# Designing a minibinder for a cyclic-phosphate processing Receiver domain

The target is the Cyclic-phosphate processing Receiver domain-containing protein of *Uabimicrobium amorphum*.

Target sequence: MKETMTKILRILIVEDLPERQQQICNMYKEHAWVTTTISTHAIRLVNAYDFDLIHLDYNLAEQTTGLEVAECLAKSRNAQTQVVIHSMNPDGAKKMSQLIVNVEVIPISKLLKKDIYTKRLKEQLKKEQVNWNYVFKGYM

Starting minibinder: MTVTEEAVPENPEDMFLAAMDFLERLARSKRSDEKRIRLKFRDEDGEPVGVATLERDEDSRAWQIYLKLVGDDHGIIVNAPYR

Co-folded model of the target and the binder:
Amino acid sequence: MKETMTKILRILIVEDLPERQQQICNMYKEHAWVTTTISTHAIRLVNAYDFDLIHLDYNLAEQTTGLEVAECLAKSRNAQTQVVIHSMNPDGAKKMSQLIVNVEVIPISKLLKKDIYTKRLKEQLKKEQVNWNYVFKGYM
Amino acid sequence: MTVTEEAVPENPEDMFLAAMDFLERLARSKRSDEKRIRLKFRDEDGEPVGVATLERDEDSRAWQIYLKLVGDDHGIIVNAPYR
Repeated sequence: MKETMTKILRILIVEDLPERQQQICNMYKEHAWVTTTISTHAIRLVNAYDFDLIHLDYNLAEQTTGLEVAECLAKSRNAQTQVVIHSMNPDGAKKMSQLIVNVEVIPISKLLKKDIYTKRLKEQLKKEQVNWNYVFKGYM
Repeated sequence: MTVTEEAVPENPEDMFLAAMDFLERLARSKRSDEKRIRLKFRDEDGEPVGVATLERDEDSRAWQIYLKLVGDDHGIIVNAPYR
């Protein structure tokens, strides 16, 4: 078999809708990922583990929100972790983005519209470090 | 296959650590052909506190792991690729 190994990312996906979870997981199917549906689980995870990437929605289960997660991120071991806010709620996305150091807001409909992000990620995985600004940079 | 874990988890990440450690040990030993593994977690009094269900998916070459504490309505799903 191949001697060269593709880097396996650790990805947290905070999303309560199963269809959206699956869509985001499909972007990262060769990587290690963890899904959660409520803020308390997400908060515990970001305090306990280093992730390479976090996908964060605003509206979560049990009437919890991603804002609670965003508020905890800055104090966690994931304070510098790249976040993609995929929420379709523009006010919620704005509130969360103001609290997160390394963030891109890409509504899920835009995130999934083209495979540009996964193509950019595959390019970056051949390097020693992923340039997240390049991967999730907007397009015209 | 069912295994009782000695650790007393207080949260889902404790169970996640145990599940990942178990998979690492399994990979180092002679492999079992088991496709489904259940890790049971108990407190000091022997009462159940959580379960991790590990299912091997050969198509994706990964373990799918479902973690749930007793009393939680929501579980955590983990995908753990293997070499």

Every structure and outcome below is computed by a structural model, and none has been verified by measurement.

## Helix 1 and strand 5

What does E13L do in the binder's first helix? It is predicted to be neutral, so the starting design remains the incumbent. Glutamate lies against the target's R44 and A48, whereas leucine touches the target's Y49. One set of contacts may simply make up for the other.

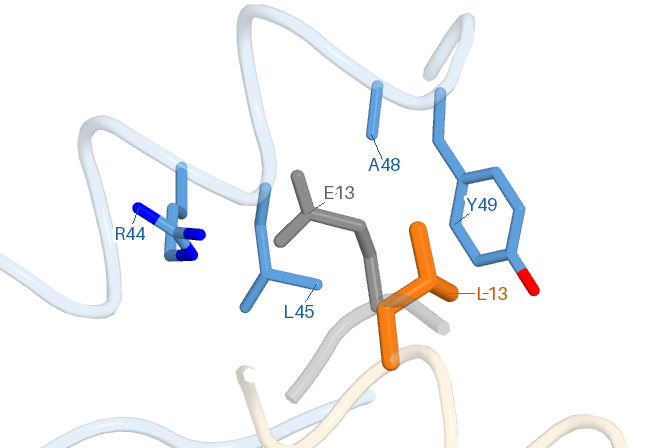
E13L beside target R44, L45, A48 and Y49, with the old side chain in gray, the new one in orange and target residues in blue. Here and below, any dashes link polar atoms that lie close in one sampled model; the text follows the consensus of the predictions, so the two can differ.

How does N79G fare in the binder's strand 5? The variant underperforms in silico. N79 pairs its backbone with the target's W33, rests against that residue and hydrogen-bonds to the backbone of target H31. With glycine, the model cannot place the binder reliably. Losing the side chain removes contact surface and probably loosens the strand.

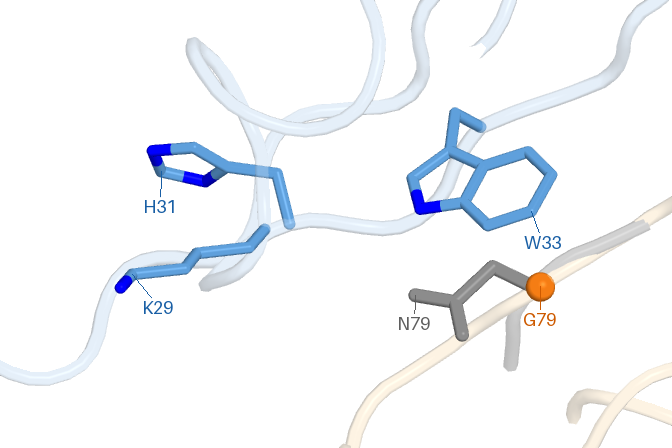
N79G with target K29, H31 and W33.

What about P81A, farther along that strand? This variant is far less likely to bind, by the model. Proline nestles against the target's I8, H31 and A32, and alanine leaves the docking uncertain. The ring plausibly supplies both a compact nonpolar surface and a backbone restraint that a methyl group cannot match.

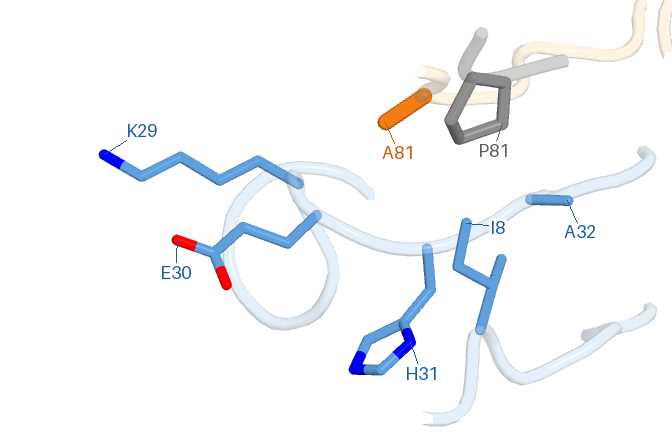
P81A with target I8, K29, E30, H31 and A32.

How do I76V/P81E act together in strand 5? They are predicted to weaken binding greatly. I76 normally leans on the target's H41, and the variant has no dependable binding arrangement. Valine shortens that side chain, while glutamate brings charge to proline's largely nonpolar site. Either change could be responsible.

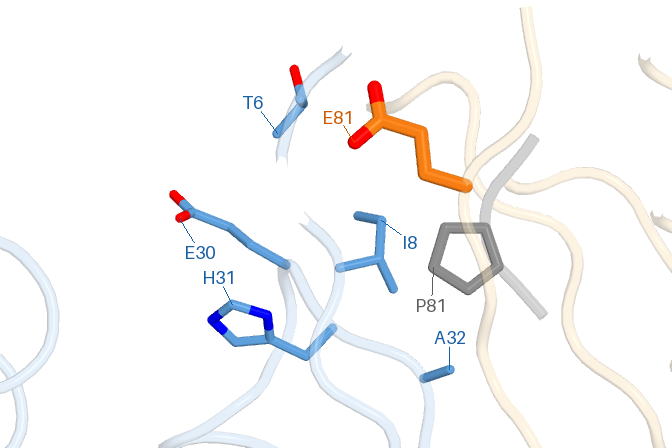
P81E, from I76V/P81E, with target T6, I8, E30, H31 and A32.

What happens with F16L in helix 1? It outperforms the starting design in silico and becomes the incumbent. Phenylalanine touches the target's Y49, yet leucine makes no consistent contact with the target in this variant, so the contacts do not explain the gain. Leucine favors helices and may suit the binder's own fold.

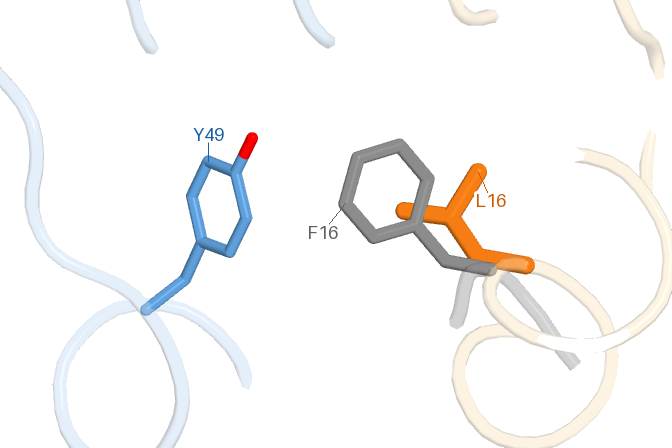
F16L with target Y49.

## Strand 5 and the binder's loops

How does E13N/P81V compare with the incumbent carrying F16L? It is a much poorer predicted binder. In the incumbent, E13 forms a salt bridge with the target's R44, which neutral asparagine cannot do. Valine keeps position 81 nonpolar but lacks the ring that meets target I8, H31 and A32. The model finds no convincing complex, and the two effects cannot be separated.

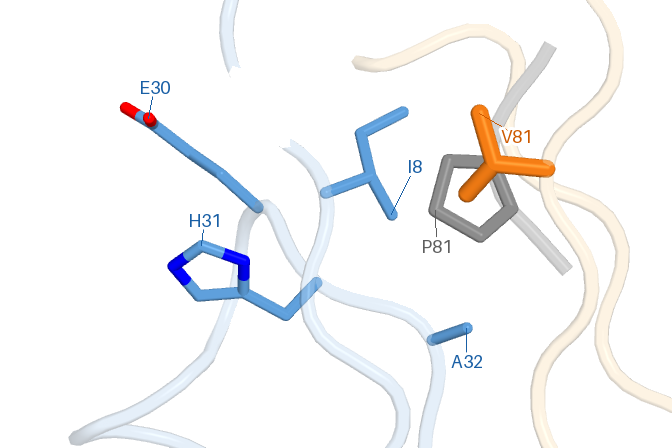
P81V, from E13N/P81V laid onto the earlier design's pose, with target I8, E30, H31 and A32.

What comes of the loop changes N11I/D59L? The pair is predicted to be strongly deleterious. N11 lies against the target's R44 and hydrogen-bonds to it, while D59 only grazes the target's K29. The variant's placement is unreliable. Both changes put a hydrocarbon near a positive charge, where a polar group is probably more at home.

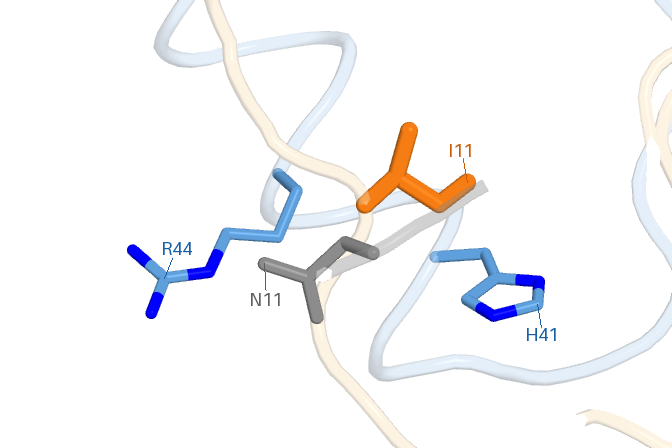
N11I, from N11I/D59L, with target H41 and R44.

And D59T/N79D, in a loop and strand 5? By the model, binding becomes much less likely. Threonine removes the negative charge near target K29. Aspartate has asparagine's shape but cannot donate a side-chain hydrogen bond, which may matter beside the backbone of target H31. No clear docking emerges, and neither change can be blamed individually.

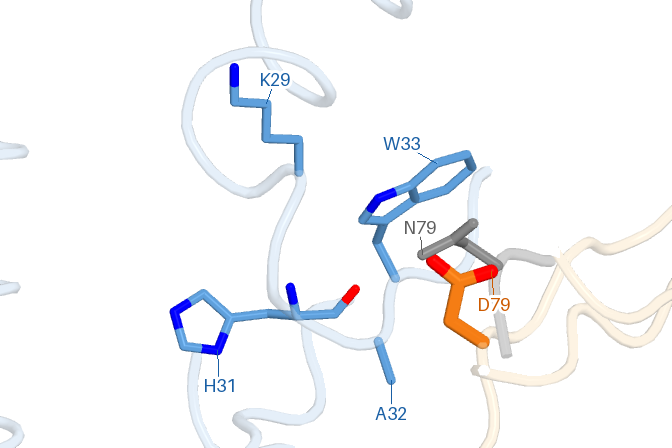
N79D, from D59T/N79D, with target K29, H31, A32 and W33.

What does N79I do on its own? It underperforms the incumbent by a wide margin in silico. Asparagine's contacts with target H31 and W33 give way to an uncertain complex. Isoleucine generally suits strands, so the trouble may be its branched bulk or its lack of a polar group.

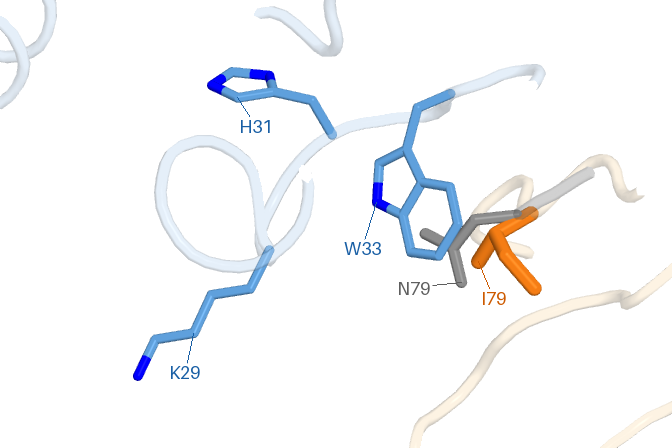
N79I with target K29, H31 and W33.

How does strand 5 respond to I76Y/P81Y? This variant is predicted to weaken binding sharply. Large aromatic rings replace the isoleucine beside target H41 and the proline beside target I8, H31 and A32, and the model no longer settles on a binding mode. Crowding at either site is a possible cause.

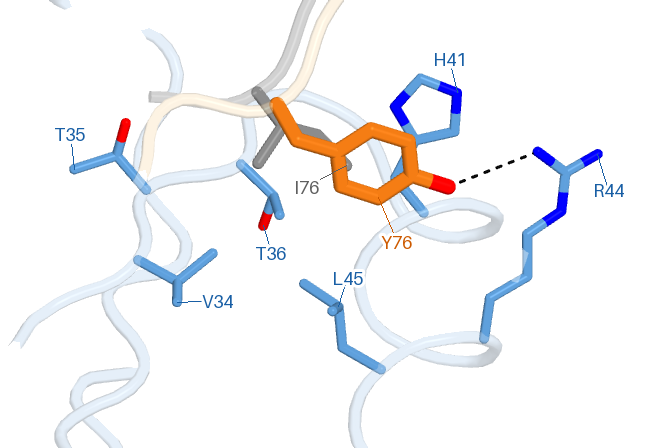
I76Y, from I76Y/P81Y, with target V34, T35, T36, H41, R44 and L45.

What does P81A do now that F16L is present? It again gives a far poorer predicted binder. As before, the docking becomes doubtful without proline against target I8, H31 and A32. The helix change evidently does not compensate for losing the ring.

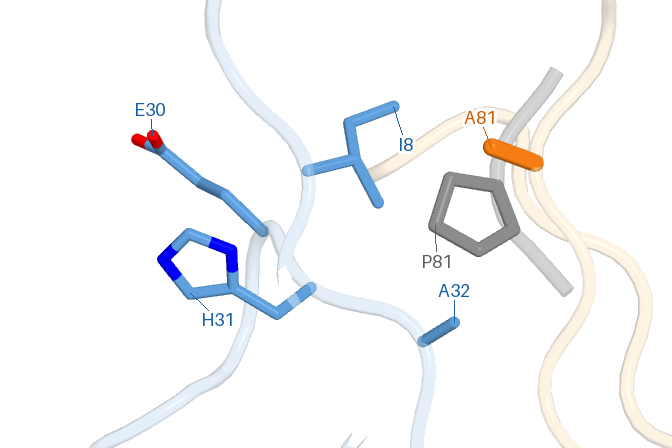
P81A, laid onto the earlier design's pose, with target I8, E30, H31 and A32.

How does H74S/N79E fare, spanning strand 5 and the loop before it? The model rates it far less likely to bind. H74 hydrogen-bonds to the target's T37 and E62 and sits against its I38 and E62. Serine is probably too short to do all this, while glutamate adds length and charge beside target W33. Either could explain why the binder cannot be placed with confidence.

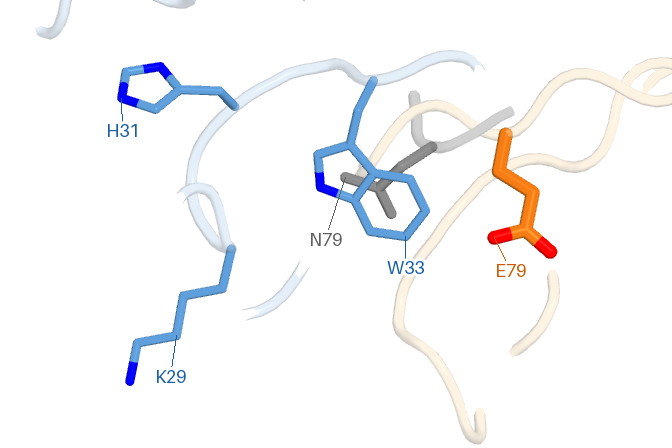
N79E, from H74S/N79E, with target K29, H31 and W33.

What about H74K/N79K at the same positions? These changes are also predicted to be highly deleterious, leaving the complex unresolved. Lysine at 74 could in principle attract target E62, but it lacks histidine's flat ring and hydrogen-bonding geometry. Lysine at 79 brings a long, positive side chain near target K29. Their separate costs are unknown.

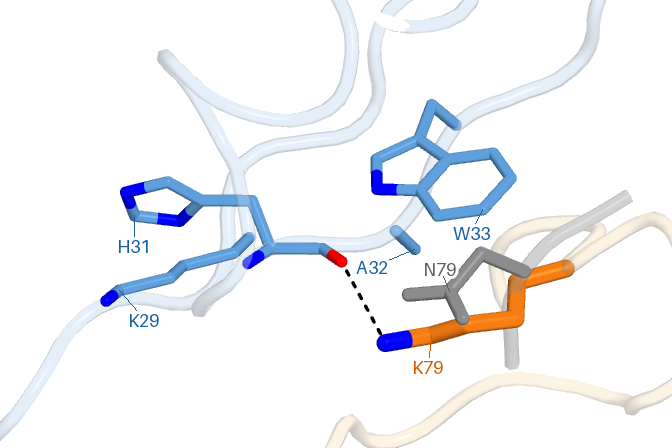
N79K, from H74K/N79K, with target K29, H31, A32 and W33.

## Helix 1, strands 4 and 5, and the loop near target K29

What is the effect of M20L/N79S, in helix 1 and strand 5? The pair is predicted to strengthen binding, and this variant becomes the incumbent, keeping F16L. Neither methionine nor leucine at 20 touches the target consistently. Serine retains the backbone pairing and contact with target W33 but loses the hydrogen bond to target H31, so that bond is dispensable here. A small, uncharged polar residue may be what position 79 needs, although the gain cannot be assigned to either change.

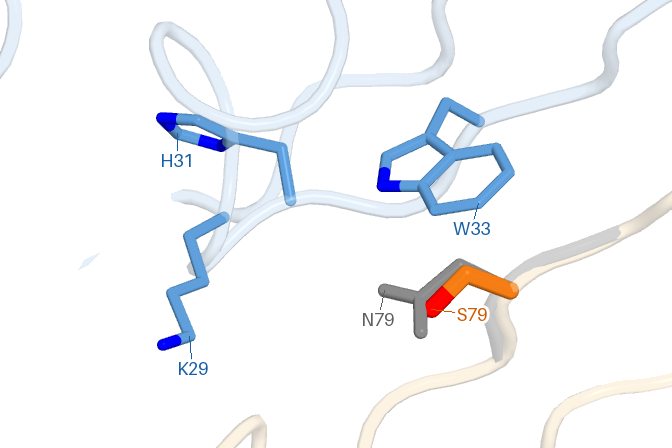
N79S, from M20L/N79S, with target K29, H31 and W33.

How does the loop change S60E perform? It is a poorer predicted binder than the incumbent. Serine rests against the target's K29, whereas glutamate only brushes it and forms no salt bridge despite the opposite charge. A hydrogen bond appears between binder D72 and target H41, but it is apparently not enough. Close fit may count for more than charge at position 60.

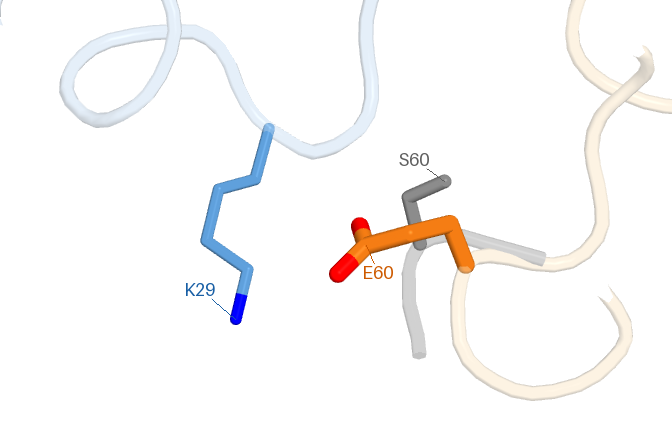
S60E with target K29.

What does Q64R bring to strand 4? It is predicted to be beneficial and joins F16L, M20L and N79S in the incumbent. Both glutamine and arginine lie against the target's W33, so the partner is unchanged. Arginine's long chain and flat, positive tip may suit the tryptophan ring better, perhaps through a cation–π interaction.

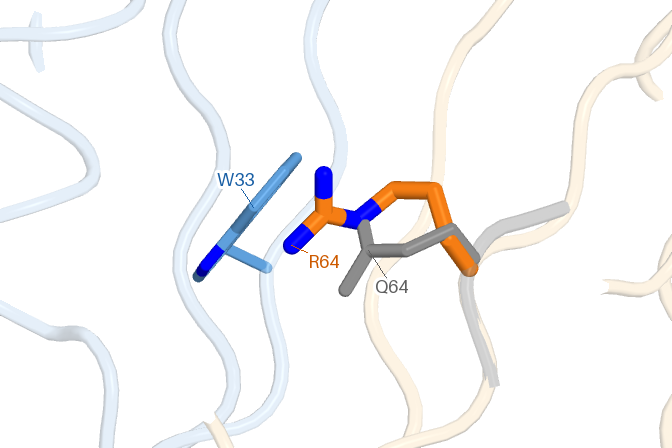
Q64R with target W33.

What happens when I76V is made alone? It greatly underperforms the incumbent in silico. Valine still touches the target's H41, and binder D72 gains a hydrogen bond to that residue. However, binder N11 loses its hydrogen bond to target R44, and binder E13 loses both its salt bridge to R44 and its contact with target L45. The shorter side chain may shift how the binder sits, disturbing helix 1 and the loop before it.

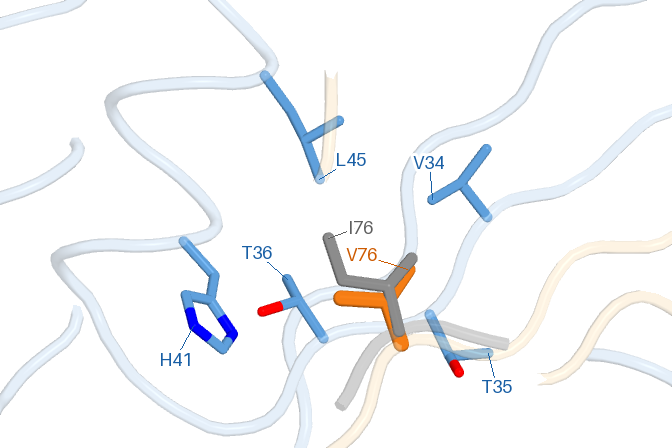
I76V with target V34, T35, T36, H41 and L45.

## What the target wants

The best design carries F16L/M20L/Q64R/N79S. It is a far better predicted binder than the starting design, and its interface is modelled with confidence.

Final minibinder: MTVTEEAVPENPEDMLLAALDFLERLARSKRSDEKRIRLKFRDEDGEPVGVATLERDEDSRAWRIYLKLVGDDHGIIVSAPYR

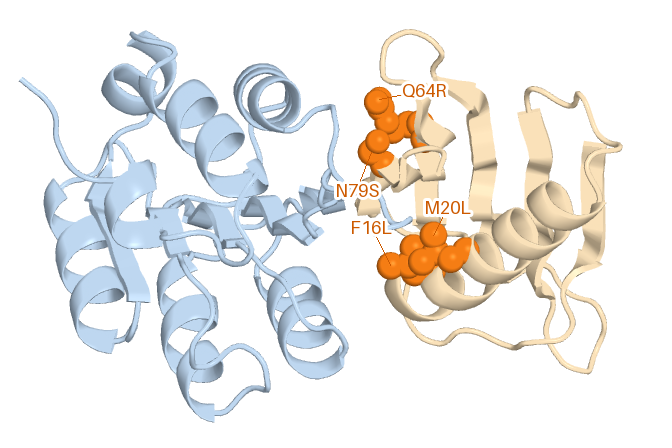
The final complex, with the target in pale blue, the binder in pale orange and the side chains that differ from the start as orange spheres.

The predictions favor a binder strand paired with the target's own, with backbone hydrogen bonds from binder I77 to target T35 and from binder S79 to target W33. Along this strand, they favor isoleucine at 76 against target H41, a small, uncharged polar residue at 79, and proline at 81 against target H31 and A32. Arginine at binder position 64 is preferred to glutamine beside target W33.

Around the strand, the favored design keeps H74 against target T37, I38 and E62, uses N11 and E13 to hold target R44, and bridges D59 to target K29. Support for these residues is weaker, since their unfavorable changes all came in pairs and E13L was neutral. Leucine is favored over phenylalanine at binder position 16 and, in the final complex, joins binder L17 against target Y49.

The predictions argue against replacing the binder's P81, shortening I76 or putting glutamate at 60. At position 79, they disfavor glycine and isoleucine, and probably charged residues too, although those were tested only alongside other changes.